# Side-chain replacements in a nanobody against an MSP domain-containing protein

The target is an MSP domain-containing protein from Strongyloidea.

Target sequence: MGIIWHQRVAAYISPLCSVVFEADGGCVQFTLTNTGMTDLVYKIKSTNNKDYRFKNVYGFVNAGTKLNIEITRTKAAPKNDKFVVQYAPAPPGVKDPQAACKSMSPLGEISIGLHAVP

Starting nanobody, numbered sequentially along its chain: DVQLVESGGGLVQPGGSLRLSCAASGFSISGYLMGWFRQAPGKEREFIGAINADGDKTYYAVSEKGRFTISRDNSKNTLYLQMNSLRPEDTAVYYCAASRKDYFSEEEDDYNYWGQGTLVTVSS

Modelled complex:
């Protein structure tokens, strides 16, 4: 069951996991952890692409490794938002994560809250 | 019977404007993320943009460069696409689509209901 040895990311383990920003903006790190034996490719989708920027919306998280994702919020009124991380086995021989995601059949999806406090 | 019907397509001169409508029947768009796609002759269908269920957030493909505006009127169960500064390369069949996802997506597979399309021709 190599693919389903679930990647244990902080957000996946906690059903209340959220990233919290000041409404005036800021930069926060979020860590993806691949505890499985299969290299993964991921893509990020968001409910609010105007106020939140993800440094790398596509990427690889190789087996047994961690990857930090930088998230930047611009100044905006507080709203409740979220992002999702869709992931799948990395196709062999593909170096470009965006290309690897084009034919992705997602193995799983993690939903993480985006909150801002005044 | 779930249905999306686009209207407002037609012939328009370069530099002109056109407003497309997408009327839904058999379901309420108020709970759906709504999107616009287009397919030019000989090309794959491409994402234009989307608007969330509440109508307060929009997301546009990078290629659109601010010429198109998506809006919705949930009380009329209708989605709109305002197209300005039209060019011959905007000639395409335009499709509306509805998604059960609450996050924006450019991927056709994330959209559950599709209209049959309305033809827009931009020519002098």
């Amino acid at each position: 069951m190599g693919i389903i040895w679930h990647q244990r990311v902080a957000a996946y383990i906690s059903p209340l996991c959220s990233v919290v920003f000041e409404a005036d903006g800021g930069c926060v790190q979020f860590t993806l952890t691949n505890t499985g034996m299969t290299d993964l490719v991921y893509k990020i989708k968001s409910t609010n692409n105007k106020d939140y920027r993800f440094k790398n919306v596509y990427g690889f998280v190789n087996a047994g490794t961690k990857l930090n994702i930088e998230i930047t919020r611009t100044k905006a009124a507080p709203k409740n938002d979220k992002f999702v991380v869709q992931y799948a086995p990395a196709p062999p021989g593909v170096k470009d994560p965006q290309a690897a995601c084009k034919s992705m059949s997602p193995l799983g999806e993690i939903s993480i809250g985006l909150h801002a406090v005044p | 019977d779930v249905q999306l019907v686009e209207s407002g397509g037609g012939l328009v001169q370069p530099g002109g404007s056109l407003r497309l409508s997408c009327a839904a029947s058999g379901f309420s768009i108020s709970g759906y993320l709504m999107g616009w796609f287009r397919q030019a002759p000989g090309k794959e269908r491409e994402f234009i943009g989307a608007i969330n269920a509440d109508g307060d957030k929009t997301y546009y493909a990078v290629s659109e460069k601010g010429r198109f505006t998506i809006s919705r009127d949930n009380s009329k169960n209708t989605l709109y696409l305002q197209m300005n500064s039209l060019r011959p390369e905007d000639t395409a069949v335009y499709y509306c689509a509805a998604s059960r996802k609450d996050y924006f997506s450019e991927e056709e597979d994330d959209y559950n209901y599709w209209g049959q399309g309305t033809l827009v021709t931009v020519s002098s």

Every structure and outcome here is a computed prediction, and none comes from measurement.

## Asp110Phe

In the starting design, Asp110 of the nanobody's CDR3 loop forms a salt bridge with target Lys45. Replacing it with phenylalanine weakens predicted binding. No reliable complex emerges, probably because an uncharged ring cannot pair with lysine's positive charge. The starting design remains the current lead.

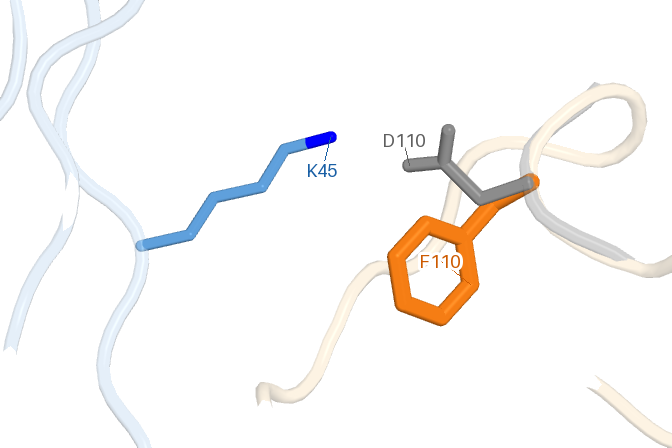
Asp110Phe overlaid on the earlier pose, with the old side chain gray, the new one orange and target Lys45 blue. These views use one predicted model apiece and draw its polar contacts as dashes; the text follows the consensus of the predictions, so the two can differ.

## Ser105Lys

Ser105, also in CDR3, rests against target Lys45 and hydrogen-bonds to it. In a word, the prediction for Ser105Lys is worse. The mutant's contacts are uncertain, but a long, positive side chain would likely repel that lysine.

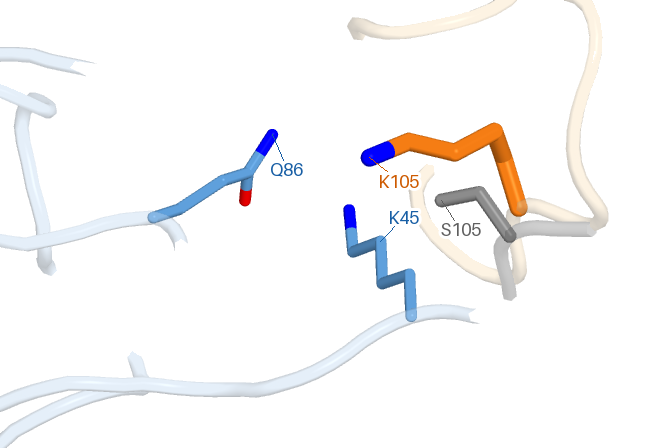
Ser105Lys overlaid on the earlier pose, near target Lys45 and Gln86.

## Phe104Tyr

Phe104 of CDR3 lies against target Thr47, and its backbone hydrogen-bonds to that of target Ser46. For the Phe104Tyr mutant, binding is expected to deteriorate. Its position on the target is unresolved. Tyrosine adds only a hydroxyl, which suggests that extra polarity or length is unwelcome here.

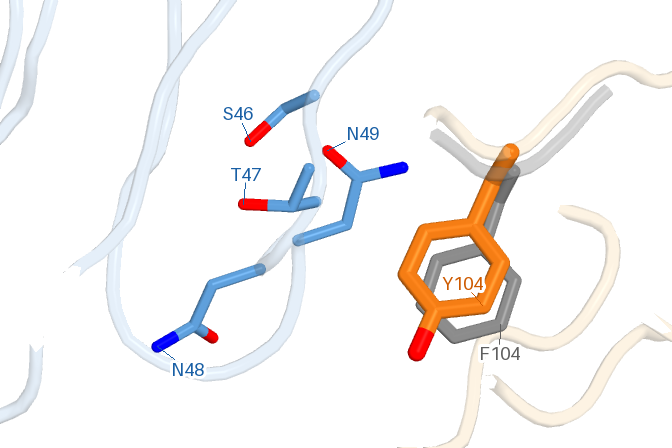
Phe104Tyr beside target Ser46, Thr47, Asn48 and Asn49.

## Asp110Glu

Asp110Glu lengthens the nanobody's acidic partner for target Lys45 by one methylene group. This replacement improves predicted binding, and the mutant becomes the current lead.

Glu110 keeps the salt bridge and adds a hydrogen bond to target Gln86. The extra reach apparently outweighs two new encounters between like charges: Glu110 approaches target Glu109, and nanobody Lys57 approaches target Lys79.

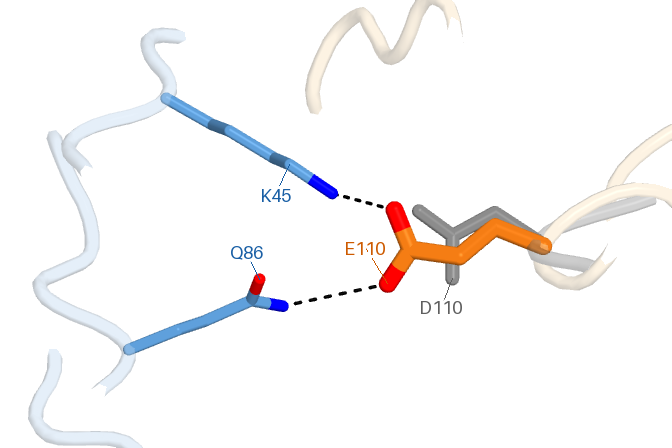
Asp110Glu with target Lys45 and Gln86.

## Phe104Lys

Phe104Lys exchanges the nanobody ring resting on target Thr47 for a flexible, charged chain. The computed verdict is far worse. No dependable bound structure is found. A backbone bond like the one to target Ser46 needs no particular side chain in principle, but the ring may hold the loop in position to make it.

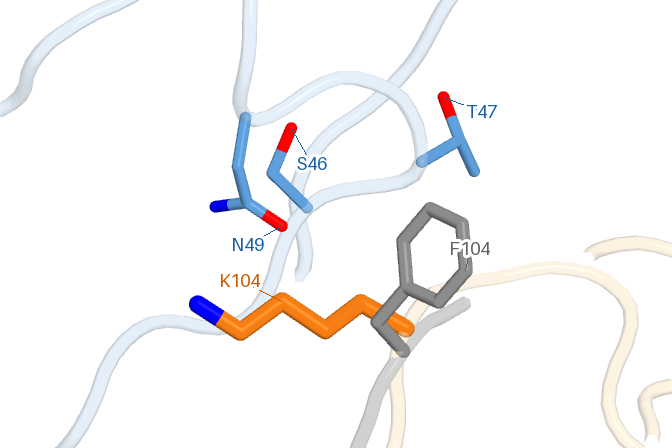
Phe104Lys overlaid on the earlier pose, beside target Ser46, Thr47 and Asn49.

## Glu107Gln

Glu107 of CDR3 forms salt bridges with target Lys43 and Lys45. For the Glu107Gln mutant, modelled binding deteriorates sharply. New contacts cannot be assigned with confidence. Because glutamine has nearly the shape of glutamate but is neutral, the charge is probably what matters.

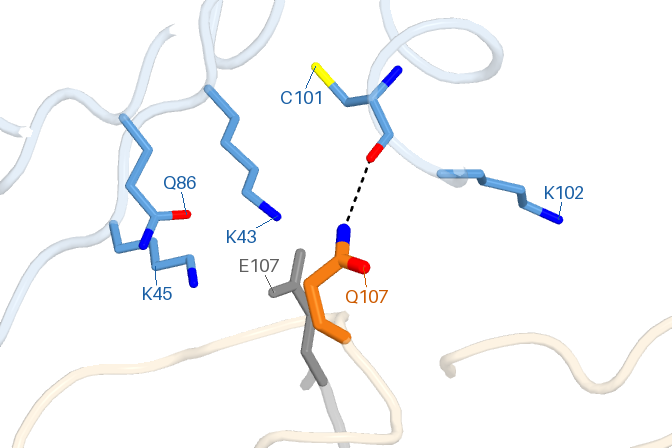
Glu107Gln with target residues including Lys43, Lys45 and Gln86.

## Glu110Ser

The current lead's Glu110 reaches both Lys45 and Gln86 on the target. Replacing it with serine greatly weakens predicted binding. The mutant finds no convincing placement. Serine cannot form the salt bridge and is probably too short to keep the hydrogen bond.

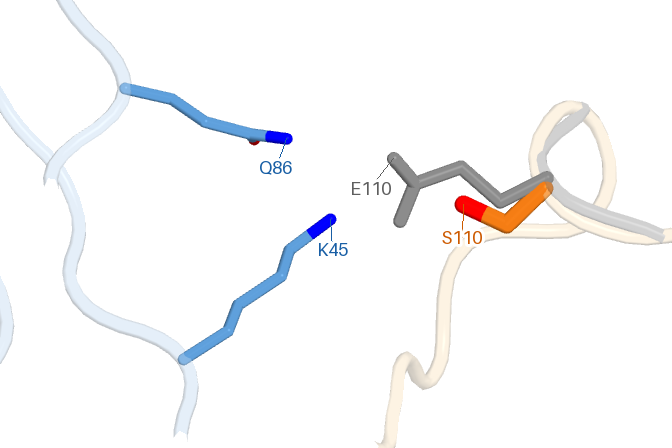
Glu110Ser overlaid on the earlier pose, with target Lys45 and Gln86.

## Tyr103Ser

Tyr103 of CDR3 nestles against target Lys45, Ser46, Val84 and Glu109, and hydrogen-bonds to Gln86 and Glu109. Put briefly, the prediction for Tyr103Ser is much worse. The bound arrangement is uncertain. Serine retains a hydroxyl, but without the ring it presumably neither covers this surface nor reaches the same partners.

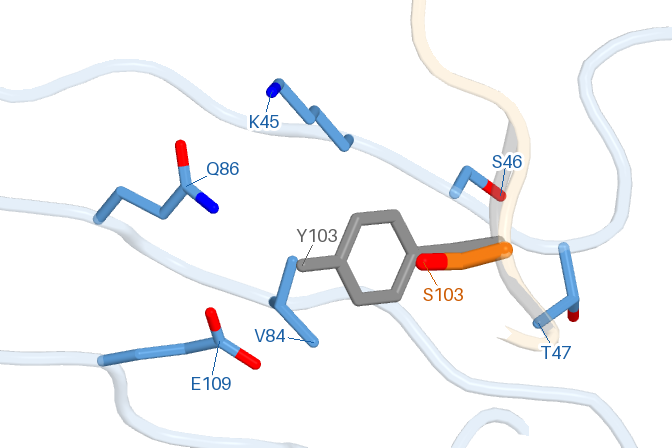
Tyr103Ser overlaid on the earlier pose, near target Lys45, Val84, Gln86 and Glu109.

## Tyr103Arg

Tyr103Arg puts a large, positive side chain where the nanobody's ring meets target Lys45, Val84 and Glu109. For this mutant, binding is expected to fall steeply. No trustworthy complex results. Although arginine could in principle pair with Glu109, size and hydrogen-bonding ability seem unable to substitute for tyrosine's rigid aromatic shape.

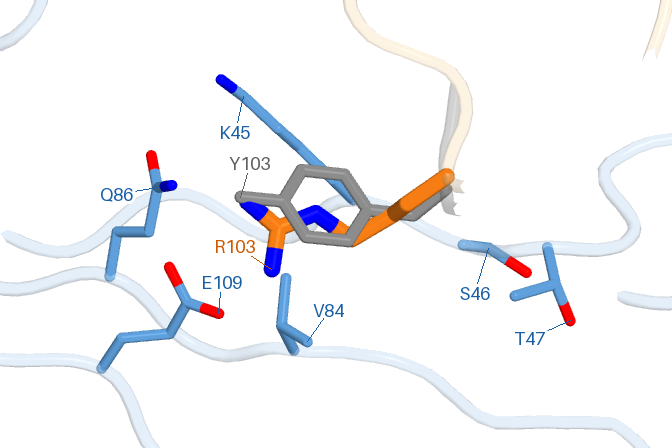
Tyr103Arg overlaid on the earlier pose, near target Lys45, Val84, Gln86 and Glu109.

## Phe104Thr

Phe104Thr places a small, branched residue at the nanobody position that touches target Ser46 and Thr47. It greatly weakens computed binding. The contacts are unresolved, but threonine, like lysine, probably lacks the flat, nonpolar surface that suits this spot.

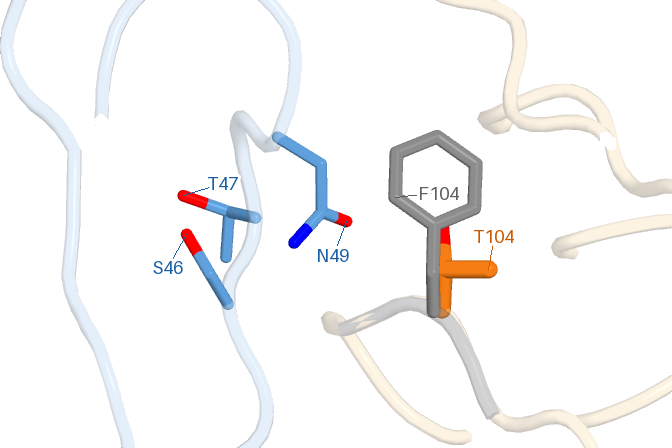
Phe104Thr overlaid on the earlier pose, beside target Ser46, Thr47 and Asn49.

## Tyr59Ser

Tyr59, in the nanobody's CDR2, leans on Asn49 in a target loop. In a word, the prediction for Tyr59Ser is better. This mutant, which retains Glu110, becomes the current lead.

Ser59 hydrogen-bonds to target Asn49. Nearby, nanobody Lys57 gains a hydrogen bond to the backbone of target Asn80 and is no longer close to target Lys79. A smaller polar side chain may let CDR2 settle more comfortably against these loops.

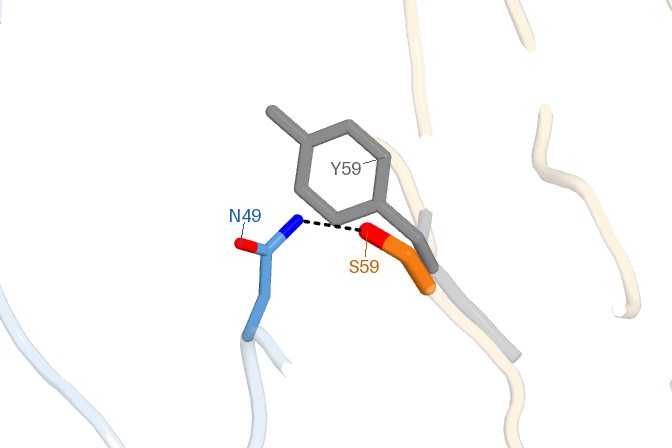
Tyr59Ser beside target Asn49.

## Phe104Gln

In the current lead, Phe104 still contacts target Ser46 and Thr47. For the Phe104Gln mutant, predicted binding deteriorates severely. The nanobody cannot be placed reliably. An amide might seem suited to the polar neighbors, but it apparently does not compensate for the lost ring.

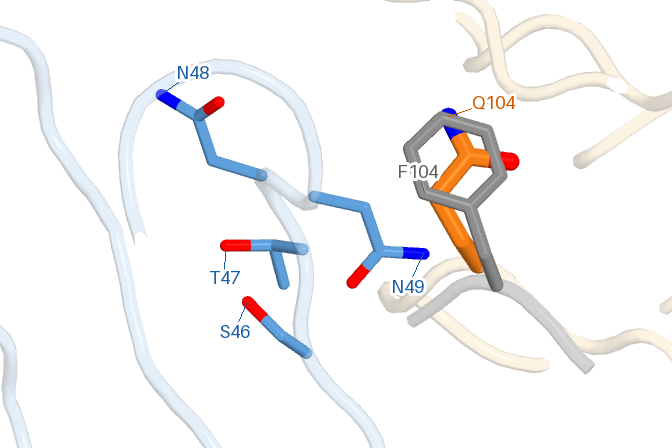
Phe104Gln with target Ser46, Thr47, Asn48 and Asn49.

## Asp102Gln

Asp102 of CDR3 makes a salt bridge with target Lys82. Replacing it with glutamine greatly weakens modelled binding. No well-defined complex remains. Loss of the charge pair is the likely cause, although the added length could also contribute.

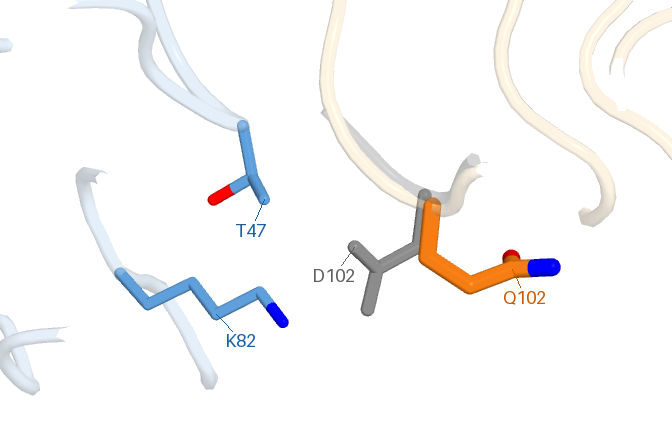
Asp102Gln with target Thr47 and Lys82.

## Lys57Asn

Lys57 of CDR2 touches target Lys79, hydrogen-bonds to the backbone of Asn80 and forms a salt bridge with Asp81. Summed up in a word, the computed result of Lys57Asn is better. The replacement joins Ser59 and Glu110 in the current lead.

Asn57 gives up those partners to lie against target Asn48 and hydrogen-bond to it. In CDR3, Asp102 now touches target Thr47, and Phe104 touches target Asn49. A closer fit to this loop, with less positive charge near a lysine-rich surface, may be worth more than the salt bridge.

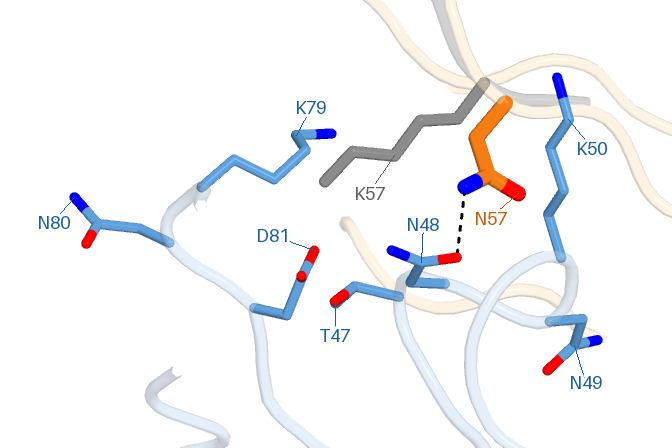
Lys57Asn with target Thr47 through Lys50 and Lys79 through Asp81.

## Asn57Asp

Asn57Asp turns the nanobody amide that contacts target Asn48 into a carboxylate of similar size. For this mutant, binding is predicted to improve, and it becomes the current lead.

Asp57 rests against target Asn49 and Lys50 and hydrogen-bonds to their backbone. Nanobody Asp56 gains a salt bridge with target Lys50, and the backbone of nanobody Thr58 bonds to target Asn49. In exchange, nanobody Ser59 loses its hydrogen bond to Asn49, and Ser105 its packing against target Lys45. The carboxylate probably suits this loop because it accepts hydrogen bonds from backbone amides while complementing the local positive charge.

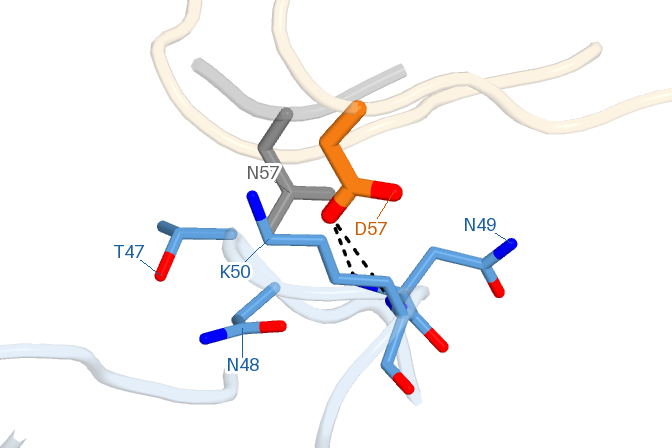
Asn57Asp beside target Thr47, Asn48, Asn49 and Lys50.

## Glu110Tyr

Nanobody Glu110 still pairs with target Lys45 and hydrogen-bonds to Gln86, while lying near the like charge of target Glu109. Replacing it with tyrosine greatly weakens predicted binding. The mutant has no dependable bound structure. Any relief of repulsion seems too small to repay the lost salt bridge, as with phenylalanine and serine.

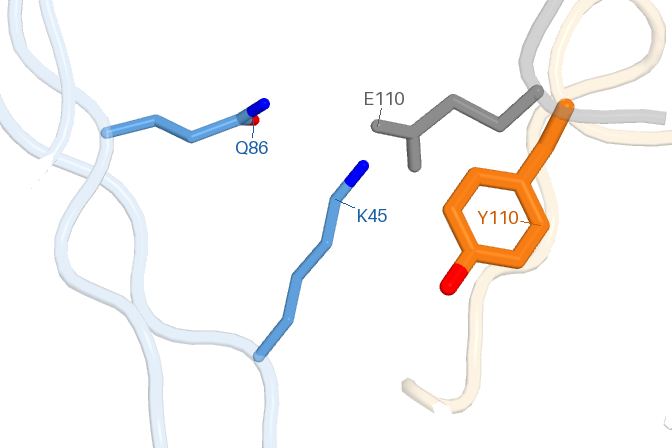
Glu110Tyr with target Lys45 and Gln86.

## Lys57Asp, Tyr59Ser and Asp110Glu together

The best design carries these three replacements, with Asp57 reached by way of asparagine. It is predicted to bind far better than the starting nanobody, and its interface is modelled with confidence.

Final sequence: DVQLVESGGGLVQPGGSLRLSCAASGFSISGYLMGWFRQAPGKEREFIGAINADGDDTSYAVSEKGRFTISRDNSKNTLYLQMNSLRPEDTAVYYCAASRKDYFSEEEDEYNYWGQGTLVTVSS

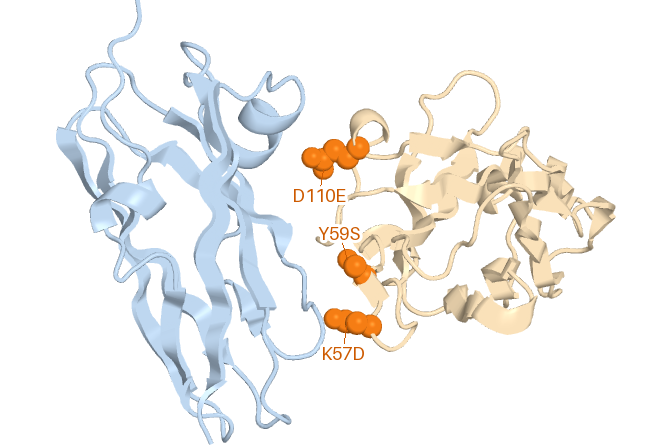
The final complex, with the target pale blue, the nanobody pale orange and the side chains from Lys57Asp, Tyr59Ser and Asp110Glu as orange spheres.

The predictions favor an acidic CDR3 facing the target's lysines: Asp102 for Lys82, Glu107 for Lys43 and Lys45, and Glu110 for Lys45. Glutamate is preferred to aspartate at 110, probably because it also reaches target Gln86. Among these acids, the nanobody does best with two aromatic residues, Tyr103 for packing and hydrogen bonding and Phe104 against target Thr47 and Asn49.

In CDR2, the predictions favor short polar side chains facing the target loop around Asn49 and Lys50. Aspartate is the best residue tried at 57. Serine improves on tyrosine at 59, although that comparison precedes Asp57 and its hydrogen bond does not persist.

The changes they disfavor are neutralizing nanobody positions 102, 107 or 110, adding positive charge at 103, 104 or 105, removing either aromatic ring, and even adding a hydroxyl to Phe104.